Variants of a minibinder against a YEATS domain-containing protein

The target is a YEATS domain-containing protein from Bilateria, possibly a single domain of it: MENQCTVQVKLELGHRAQLRKKVTSEGFTHDWMVFVRGPETGDIQHFVEKVVFRLHESFPKPKRVCKEPPYKVEESSYAGFLMPIEVYFKNKEEPKKVCFNYDLFLNLEGNPPVNHLRCEKLTFNNPTKEFRRKLIKAGGVRLTDTQAGSLH

The starting design is a minibinder of 90 residues: GFKPKKLEELPEDIRKKAEDLMDIAQEKLKDKVENSDSDFVDAEIEYKGKIYMAILYPAAGFLNIYDLEPGKPVFAILFKGDEIWVLAIQ

A model of the two together, with the target as the first chain:
């Protein structure tokens, strides 16, 4: 095989949740915030077109689209739920996006507020030259043939 | 809201569902627990023709099971010593 290029980038997904002092008129007990970001050393906007947070159907306008940083949603609810989060790439070829099933859990009454971080690594095999440049500019790392071949 | 209960205190049909889903989830996730450096591992599991998402936090001893179709919580399970506690039921 001629010229193999593998680039790895990091994403951080996370949420915070805390019990409200007073329940809302709708019965919501918690405030929460969910986000997608790069690590401190990178700017994922270079390769991310948009992030779509798919809230539970009970929320108004449950498809929440962030086309630029900060990629986050702030809401209130009385229960946690599984949230699909789609990250769309500035890529002319496949893959165009990745989807994560994000566990938006709330703290039980009496427990500390939630502050949860989920680290994800994306691996792109033989990206186009254009997309590779965006990945590298976002802090992506080109793996050597040895590193790519020995993925654990 | 639902108060946490020990697994054996649940009505029989609910307890059996929780036990079966826990067994399926733990078996499906055991290799991922060994092979992942993440604080959680997850998998889709099937039970009685329906697909669920199981998410396990091994260090915390915590297992969330969601009905994947609407994404609603089904069980939140805490493994504490030799006790199994169910913290939420859909």
């Amino acid at each position: 095989m001629e010229n193999q290029c593998t680039v790895q980038v990091k994403l951080e997904l996370g949420h915070r949740a805390q019990l409200r002092k007073k329940v809302t008129s709708e019965g919501f007990t918690h405030d929460w915030m969910v986000f997608v970001r790069g690590p401190e050393t990178g700017d994922i906007q270079h390769f991310v077109e948009k992030v779509v947070f798919r809230l539970h159907e009970s929320f108004p306008k449950p498809k929440r689209v962030c086309k630029e940083p900060p990629y986050k949603v702030e809401e209130s609810s009385y229960a946690g739920f599984l949230m699909p989060i789609e990250v769309y790439f500035k890529n002319k070829e496949e893959p165009k996006k990745v989807c994560f099933n994000y566990d938006l859990f709330l703290n039980l009454e009496g427990n500390p507020p939630v502050n949860h971080l989920r680290c994800e690594k994306l691996t792109f095999n033989n990206p186009t030259k254009e997309f590779r440049r965006k990945l590298i500019k976002a802090g992506g790392v080109r793996l050597t043939d040895t590193q790519a071949g020995s993925l654990h | 809201g639902f108060k946490p209960k020990k697994l054996e205190e649940l009505p029989e049909d609910i307890r059996k569902k929780a036990e079966d889903l826990m067994d399926i989830a733990q078996e499906k996730l055991k290799d991922k627990v060994e092979n992942s450096d993440s604080d959680f591992v997850d998998a889709e599991i099937e039970y009685k023709g329906k697909i669920y998402m199981a998410i396990l936090y091994p260090a915390a001893g915590f297992l969330n099971i969601y009905d994947l179709e609407p994404g609603k919580p089904v069980f939140a399970i805490l493994f504490k010593g030799d006790e199994i506690w169910v913290l939420a039921i859909q």

The site lies on target strands and their adjoining loops. It offers the hydrophobic side chains of Phe81, Leu82, Phe105 and Leu108, the acidic Asp103, and also His116 and Arg118. The starting binder meets this surface with its own strands and loops.

All changes in binding described here come from prediction, as do the structures, and none has been measured. Every mutation is made in the binder and judged against the reference, which is the best design so far and at first is the starting design.

1. Binder Phe2 sits in a loop and makes no lasting contact with the target. What does p.Phe2Tyr do? Prediction: The mutation is predicted to stabilize the complex, and this variant becomes the reference. Tyr2 lies against target His30, Ala79, Leu106, Asn107 and Leu108, hydrogen bonds to the backbone of target Gly80, and pairs its own backbone with that of target Glu109. Binder Pro4 and Phe62 also gain contacts, with target Leu108 and Phe105 respectively. The added hydroxyl probably anchors the ring and helps the binder's N-terminus settle.

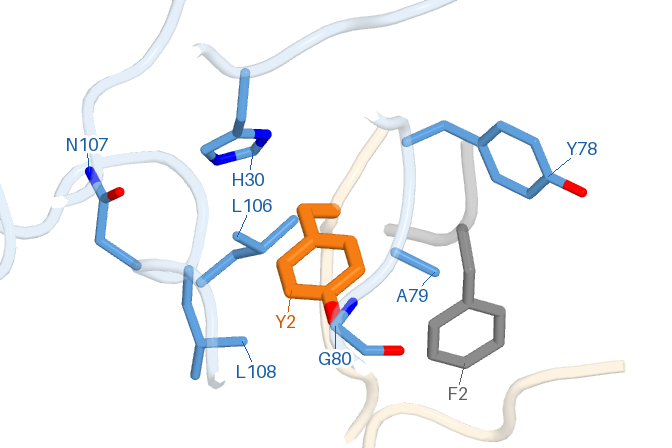
Close-up of p.Phe2Tyr with the old binder laid onto the new pose, showing the old side chain in gray, the new one in orange, and target residues including His30, Gly80 and Leu108 in blue. Here and below, any dashes link polar atoms that lie close in one sampled model; the text counts only contacts that most of the models share.

2. Binder Asn64, on strand 3, hydrogen bonds to target Asp103. How does p.Asn64Phe fare? Prediction: It is predicted to be severely damaging, and the reference stands. The variant cannot be placed reliably on the target. A likely reason is that phenylalanine removes a hydrogen bond donor and puts a bulky nonpolar ring beside a carboxylate.

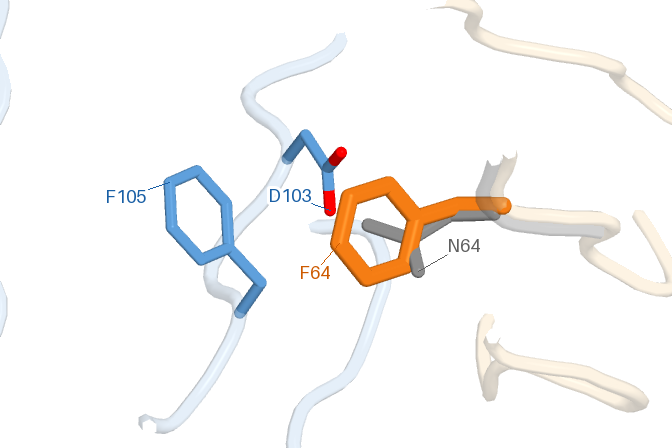
The p.Asn64Phe variant is laid onto the earlier design's pose, beside target Asp103 and Phe105.

3. Also on strand 3, binder Tyr66 rests against target Phe81, Leu82 and Asp103 and hydrogen bonds to the aspartate. What follows from p.Tyr66Ile? Prediction: The predicted effect is negative, so tyrosine stays. Ile66 reaches only target Leu82, and binder Met53 loses its contact with that leucine. The shorter, branched side chain appears to preserve part of the hydrophobic packing while giving up the polar link.

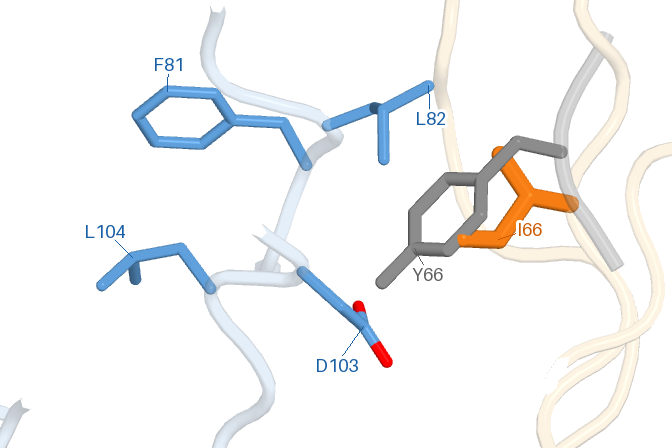
The p.Tyr66Ile mutation is shown with target Phe81, Leu82, Asp103 and Leu104.

4. In the reference, binder loop residue Asp39 only grazes target His116 and Leu117. What is the effect of p.Asp39Pro? Prediction: The change is computed to be highly unfavorable and is dropped. No dependable bound structure emerges. Such light contacts hardly explain so large a loss, but proline restricts the backbone and lacks an amide hydrogen, so it may distort the loop.

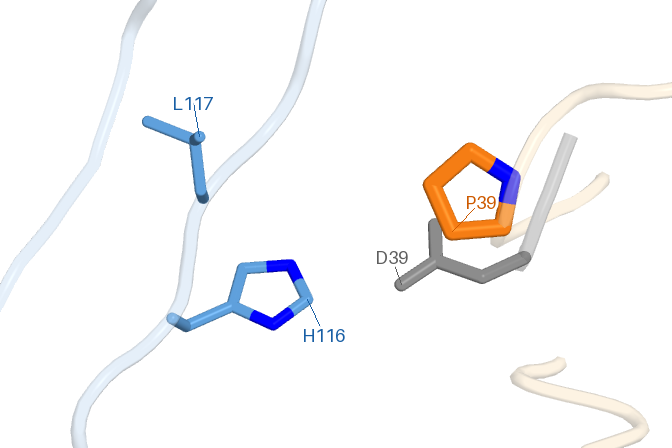
Target His116 and Leu117 are drawn beside p.Asp39Pro.

5. Binder Gly71, in a loop, forms a main-chain hydrogen bond with the backbone of target Leu82. What happens with p.Gly71Trp? Prediction: It is predicted to destabilize the complex greatly, and glycine is kept. How the variant would sit is uncertain. Where two backbones approach this closely there is probably little room for an indole, and the loop may also need glycine's conformational freedom.

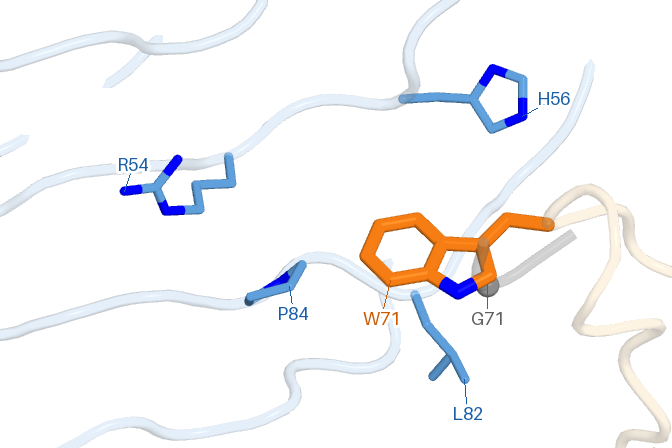
The p.Gly71Trp mutation appears with target Arg54, His56, Leu82 and Pro84.

6. On strand 2, binder Ile55 lies against target Asp103. How does p.Ile55Arg compare with the reference? Prediction: The predicted effect is strongly negative, and the variant is set aside with no trustworthy model of its complex. Arginine could in principle pair with aspartate, but a salt bridge needs suitable geometry. The long side chain may instead crowd the binder residues already bonded to that carboxylate.

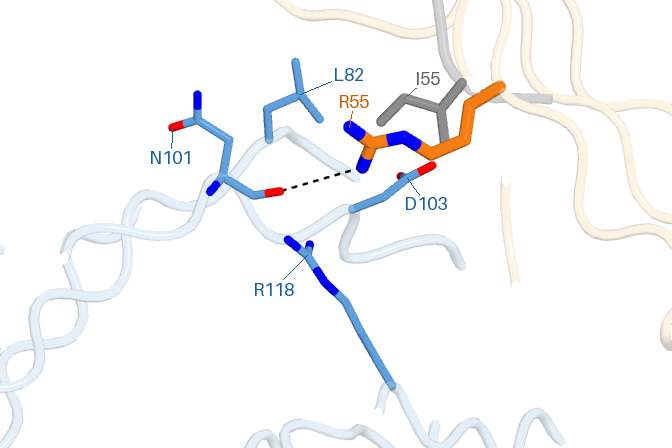
The view of p.Ile55Arg includes target Leu82, Asn101, Asp103 and Arg118.

7. Binder Tyr2 touches target His30, Ala79 and Leu106 through Leu108, and bonds to the backbones of target Gly80 and Glu109. What does p.Tyr2Ile do? Prediction: The mutation is predicted to be damaging, so Tyr2 remains. The binding geometry is left unresolved. Isoleucine, like the original phenylalanine, has no hydroxyl, which suggests that hydrophobicity alone falls short here.

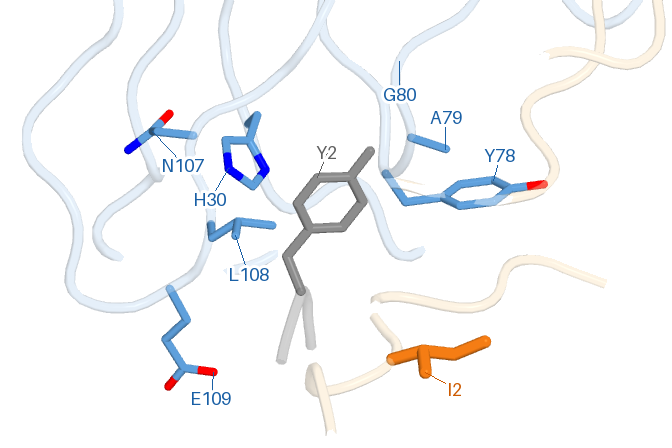
The p.Tyr2Ile variant is laid onto the earlier design's pose, among target residues including His30, Ala79, Gly80 and Leu108.

8. Binder Tyr66 combines packing against target Phe81, Leu82 and Asp103 with a hydrogen bond to the last. What comes of p.Tyr66Phe? Prediction: It is computed to be very unfavorable and is not retained. The binder finds no convincing placement. Since only the hydroxyl is removed, its bond to target Asp103 probably matters, although that does not explain why isoleucine, which also lacks it, costs less.

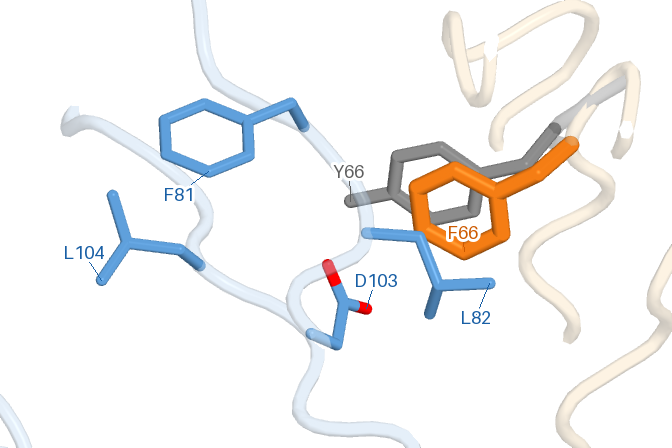
Target Phe81, Leu82, Asp103 and Leu104 are shown around p.Tyr66Phe.

9. Binder Lys80, on strand 4, has no persistent partner on the target. What is expected of p.Lys80Leu? Prediction: It is predicted to destabilize the complex, and lysine stays. Leu80 has no steady partner either, while binder Tyr2 loses its contacts with target His30 and Ala79 and its bond to target Gly80. The effect seems indirect, and the contacts do not reveal how it reaches the N-terminus.

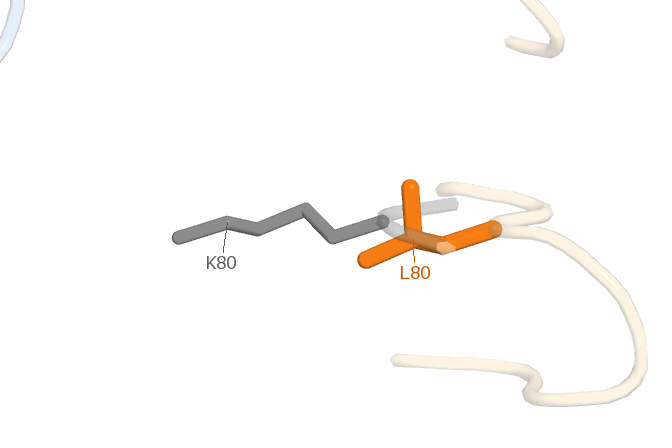
The p.Lys80Leu mutation is shown with no target residue near enough to draw.

10. The hydroxyl of binder Tyr66 bonds to target Asp103, with the ring beside target Phe81 and Leu82. How does p.Tyr66Arg fare? Prediction: A large negative effect is predicted, leaving the reference unchanged. The modelled complex is too uncertain to supply contacts. Arginine can donate hydrogen bonds, but its flexible, charged side chain presumably cannot reproduce tyrosine's fit next to hydrophobic residues.

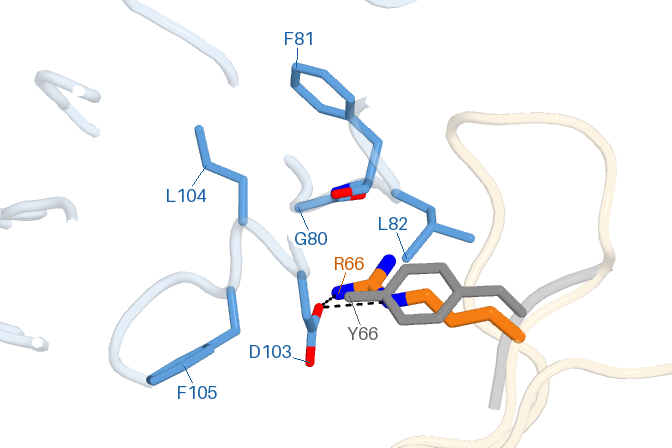
The view of p.Tyr66Arg includes target Phe81, Leu82, Asp103 and Phe105.

11. From strand 2, binder Tyr57 hydrogen bonds to target Asp103 and leans on target Phe105. What results from p.Tyr57Val? Prediction: The mutation is predicted to be highly damaging and is discarded. No reliable binding mode is found. Valine suits a strand, but it has no polar group for the aspartate and is probably too short to replace the ring's packing.

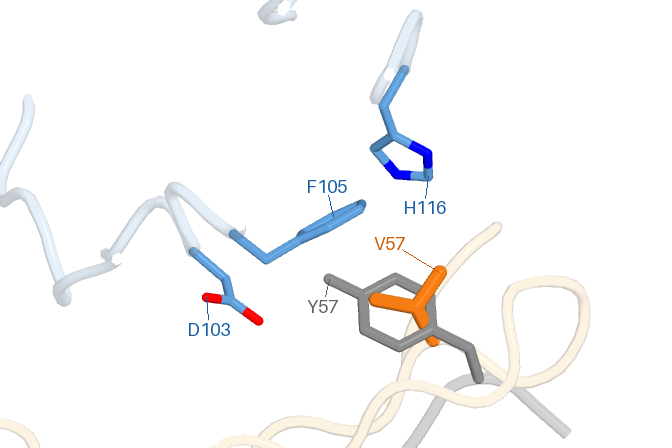
The p.Tyr57Val mutation is drawn with target Asp103, Phe105 and His116.

12. With binder Tyr57 still bonded to target Asp103 and touching target Phe105, what does p.Tyr57Thr do? Prediction: This too is computed to be strongly unfavorable, so Tyr57 is kept. The bound arrangement is again unclear. Threonine has a hydroxyl, but holds it near the backbone. Taken with valine, the result suggests that the position needs tyrosine's reach and aromatic surface.

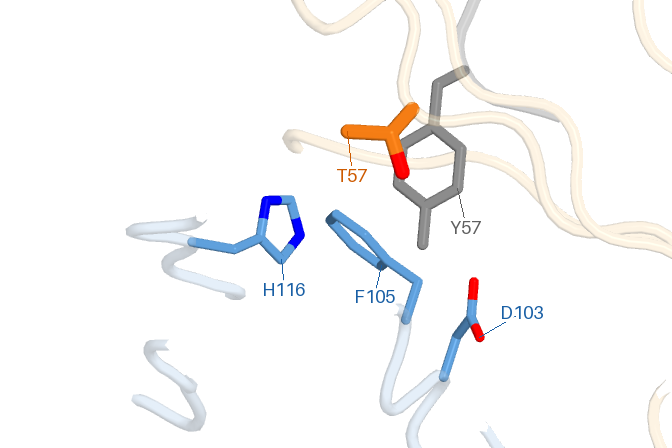
Target Asp103, Phe105 and His116 accompany p.Tyr57Thr.

13. Binder Ala76, on strand 4, does not consistently touch the target. What is the effect of p.Ala76Gln? Prediction: It is predicted to be advantageous, and the variant becomes the reference. Gln76 hydrogen bonds to the backbone of target Leu106 and lies against target Leu108. The longer side chain apparently spans a gap that alanine cannot, bringing an amide to the target's main chain.

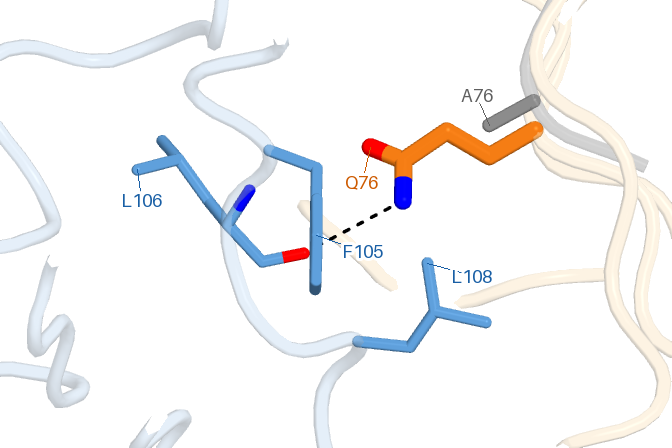
The p.Ala76Gln mutation appears beside target Phe105, Leu106 and Leu108.

14. Binder loop residue Lys72 makes no sustained contact with the target. What happens with p.Lys72Ser? Prediction: The mutation is predicted to stabilize the complex greatly and is carried into the reference. Ser72 hydrogen bonds to target His56, and binder Pro70 now meets target Glu57. A short polar side chain probably lets the loop sit closer, and it costs less freedom to hold in place than lysine would.

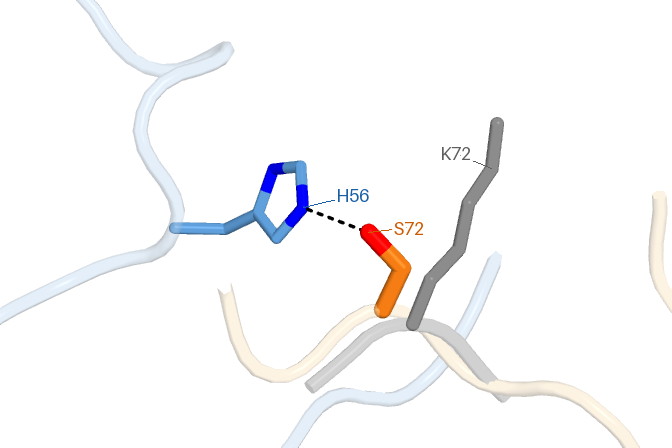
Target His56 is drawn next to p.Lys72Ser.

15. Binder Tyr66 contacts target Phe81 and Leu82, and both touches and hydrogen bonds to target Asp103. What follows from p.Tyr66His? Prediction: The predicted effect is strongly negative, and tyrosine stays. His66 keeps the hydrogen bond and both hydrophobic partners but no longer packs against the aspartate, while binder Tyr2 picks up contact with target Asn107. These small shifts do not account for the size of the loss. Tyrosine's exact length and shape may matter.

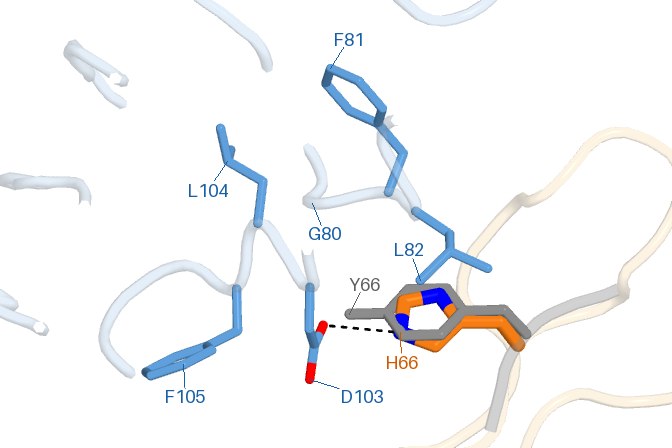
The p.Tyr66His mutation is shown among target residues including Phe81, Leu82 and Asp103.

16. On strand 3, binder Phe62 rests against target Phe105. How does p.Phe62Met compare? Prediction: It is predicted to be tolerated, with essentially no change, and the reference keeps phenylalanine. Met62 touches the same target ring. This suggests that a sizeable hydrophobic side chain is enough here, whether or not it is aromatic.

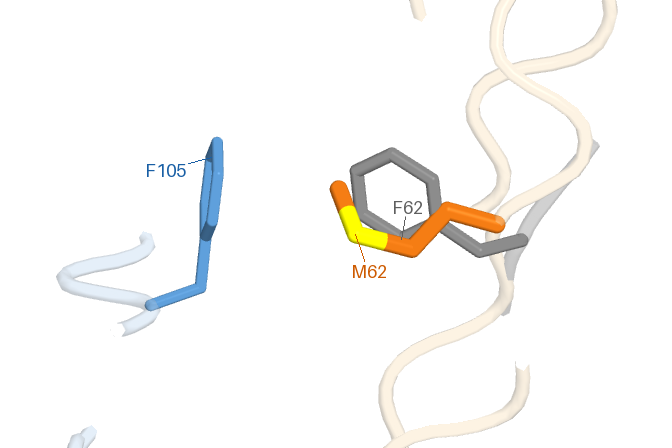
The view of p.Phe62Met includes target Phe105.

17. Binder loop residue Pro73 sits against target Gly80 and Phe81. What does p.Pro73Leu do? Prediction: The change is computed to be favorable, and the variant becomes the reference. Leu73 only brushes target Gly80, so its own contacts do not explain the gain. Elsewhere, two interactions that had lapsed in the preceding reference return: binder Tyr2 touches target Asn107, and binder Gln76 bonds to the backbone of target Leu106. Releasing proline's constraint may let the binder seat itself better.

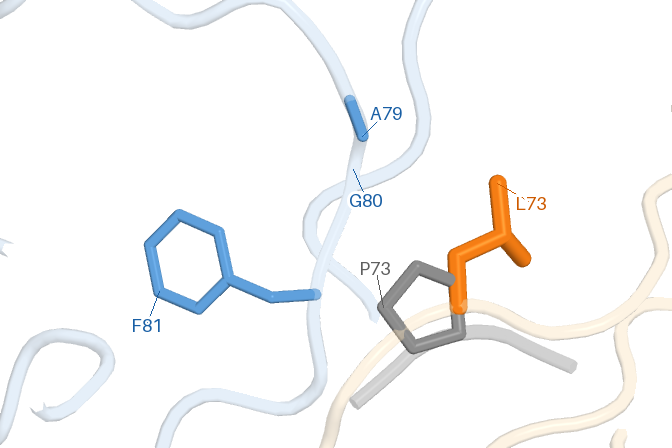
Target Ala79, Gly80 and Phe81 are shown with p.Pro73Leu.

18. Binder Gln76 bonds to the backbone of target Leu106 and touches target Leu108. What comes of p.Gln76Tyr? Prediction: The predicted effect is about neutral, and glutamine is retained. Tyr76 still touches target Leu108 but lacks the hydrogen bond, and binder Leu78 and Leu87 lose contact with that leucine. The ring's broader surface may make up for these losses.

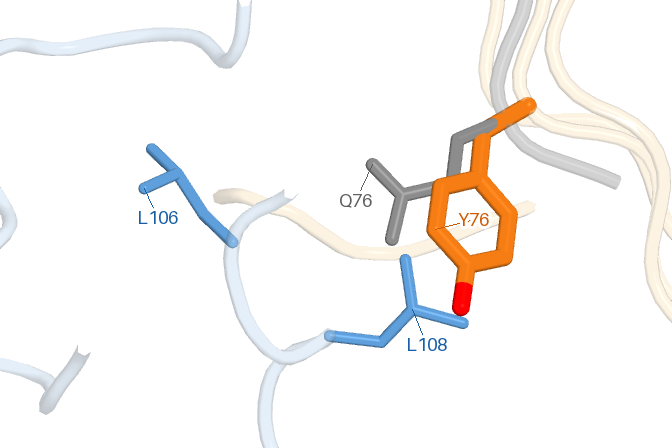
The p.Gln76Tyr mutation is drawn beside target Leu106 and Leu108.

The best design of the series carries p.Phe2Tyr, p.Lys72Ser, p.Pro73Leu and p.Ala76Gln. Its complex is predicted to be far more favorable than that of the starting design, and its interface is modelled with confidence.

Its sequence is: GYKPKKLEELPEDIRKKAEDLMDIAQEKLKDKVENSDSDFVDAEIEYKGKIYMAILYPAAGFLNIYDLEPGSLVFQILFKGDEIWVLAIQ

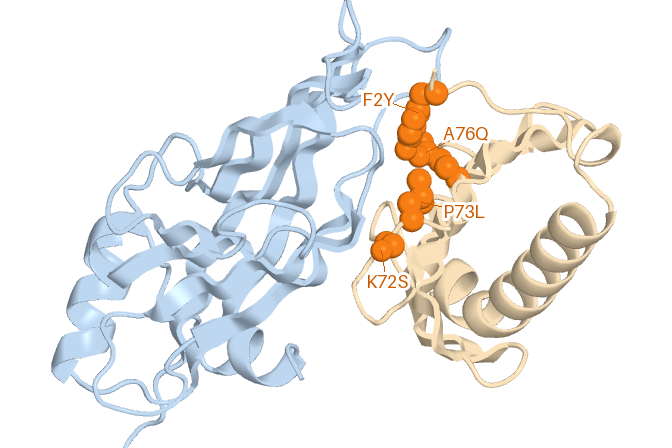
The whole final complex is shown with the target in pale blue, the binder in pale orange, and the side chains that differ from the start as orange spheres.

Against this target, the predictions favor a binder that surrounds target Asp103 with hydrogen bond donors while covering the hydrophobic residues beside it. Binder Tyr57, Asn64 and Tyr66 supply the donors, with the tyrosine rings against target Phe81, Leu82 and Phe105 and the nonpolar binder Ile55 alongside. No replacement tried at binder position 66 matches tyrosine, even one that keeps the hydrogen bond.

Around this center, the predictions favor polar groups that reach the target's loops: binder Tyr2 to the backbone of target Gly80, and the small binder Ser72 to target His56. Binder position 76 does about equally well with glutamine or tyrosine against target Leu108, as does position 62 with phenylalanine or methionine against target Phe105. In the binder loop that pairs with target Leu82, glycine is preferred to tryptophan at 71, and leucine to proline at 73.

The predictions argue against trading the binder's interface tyrosines for short branched residues, and against arginine at 55, phenylalanine at 64 or proline at 39. They also favor keeping binder Lys80 over leucine, even though neither makes steady contact with the target.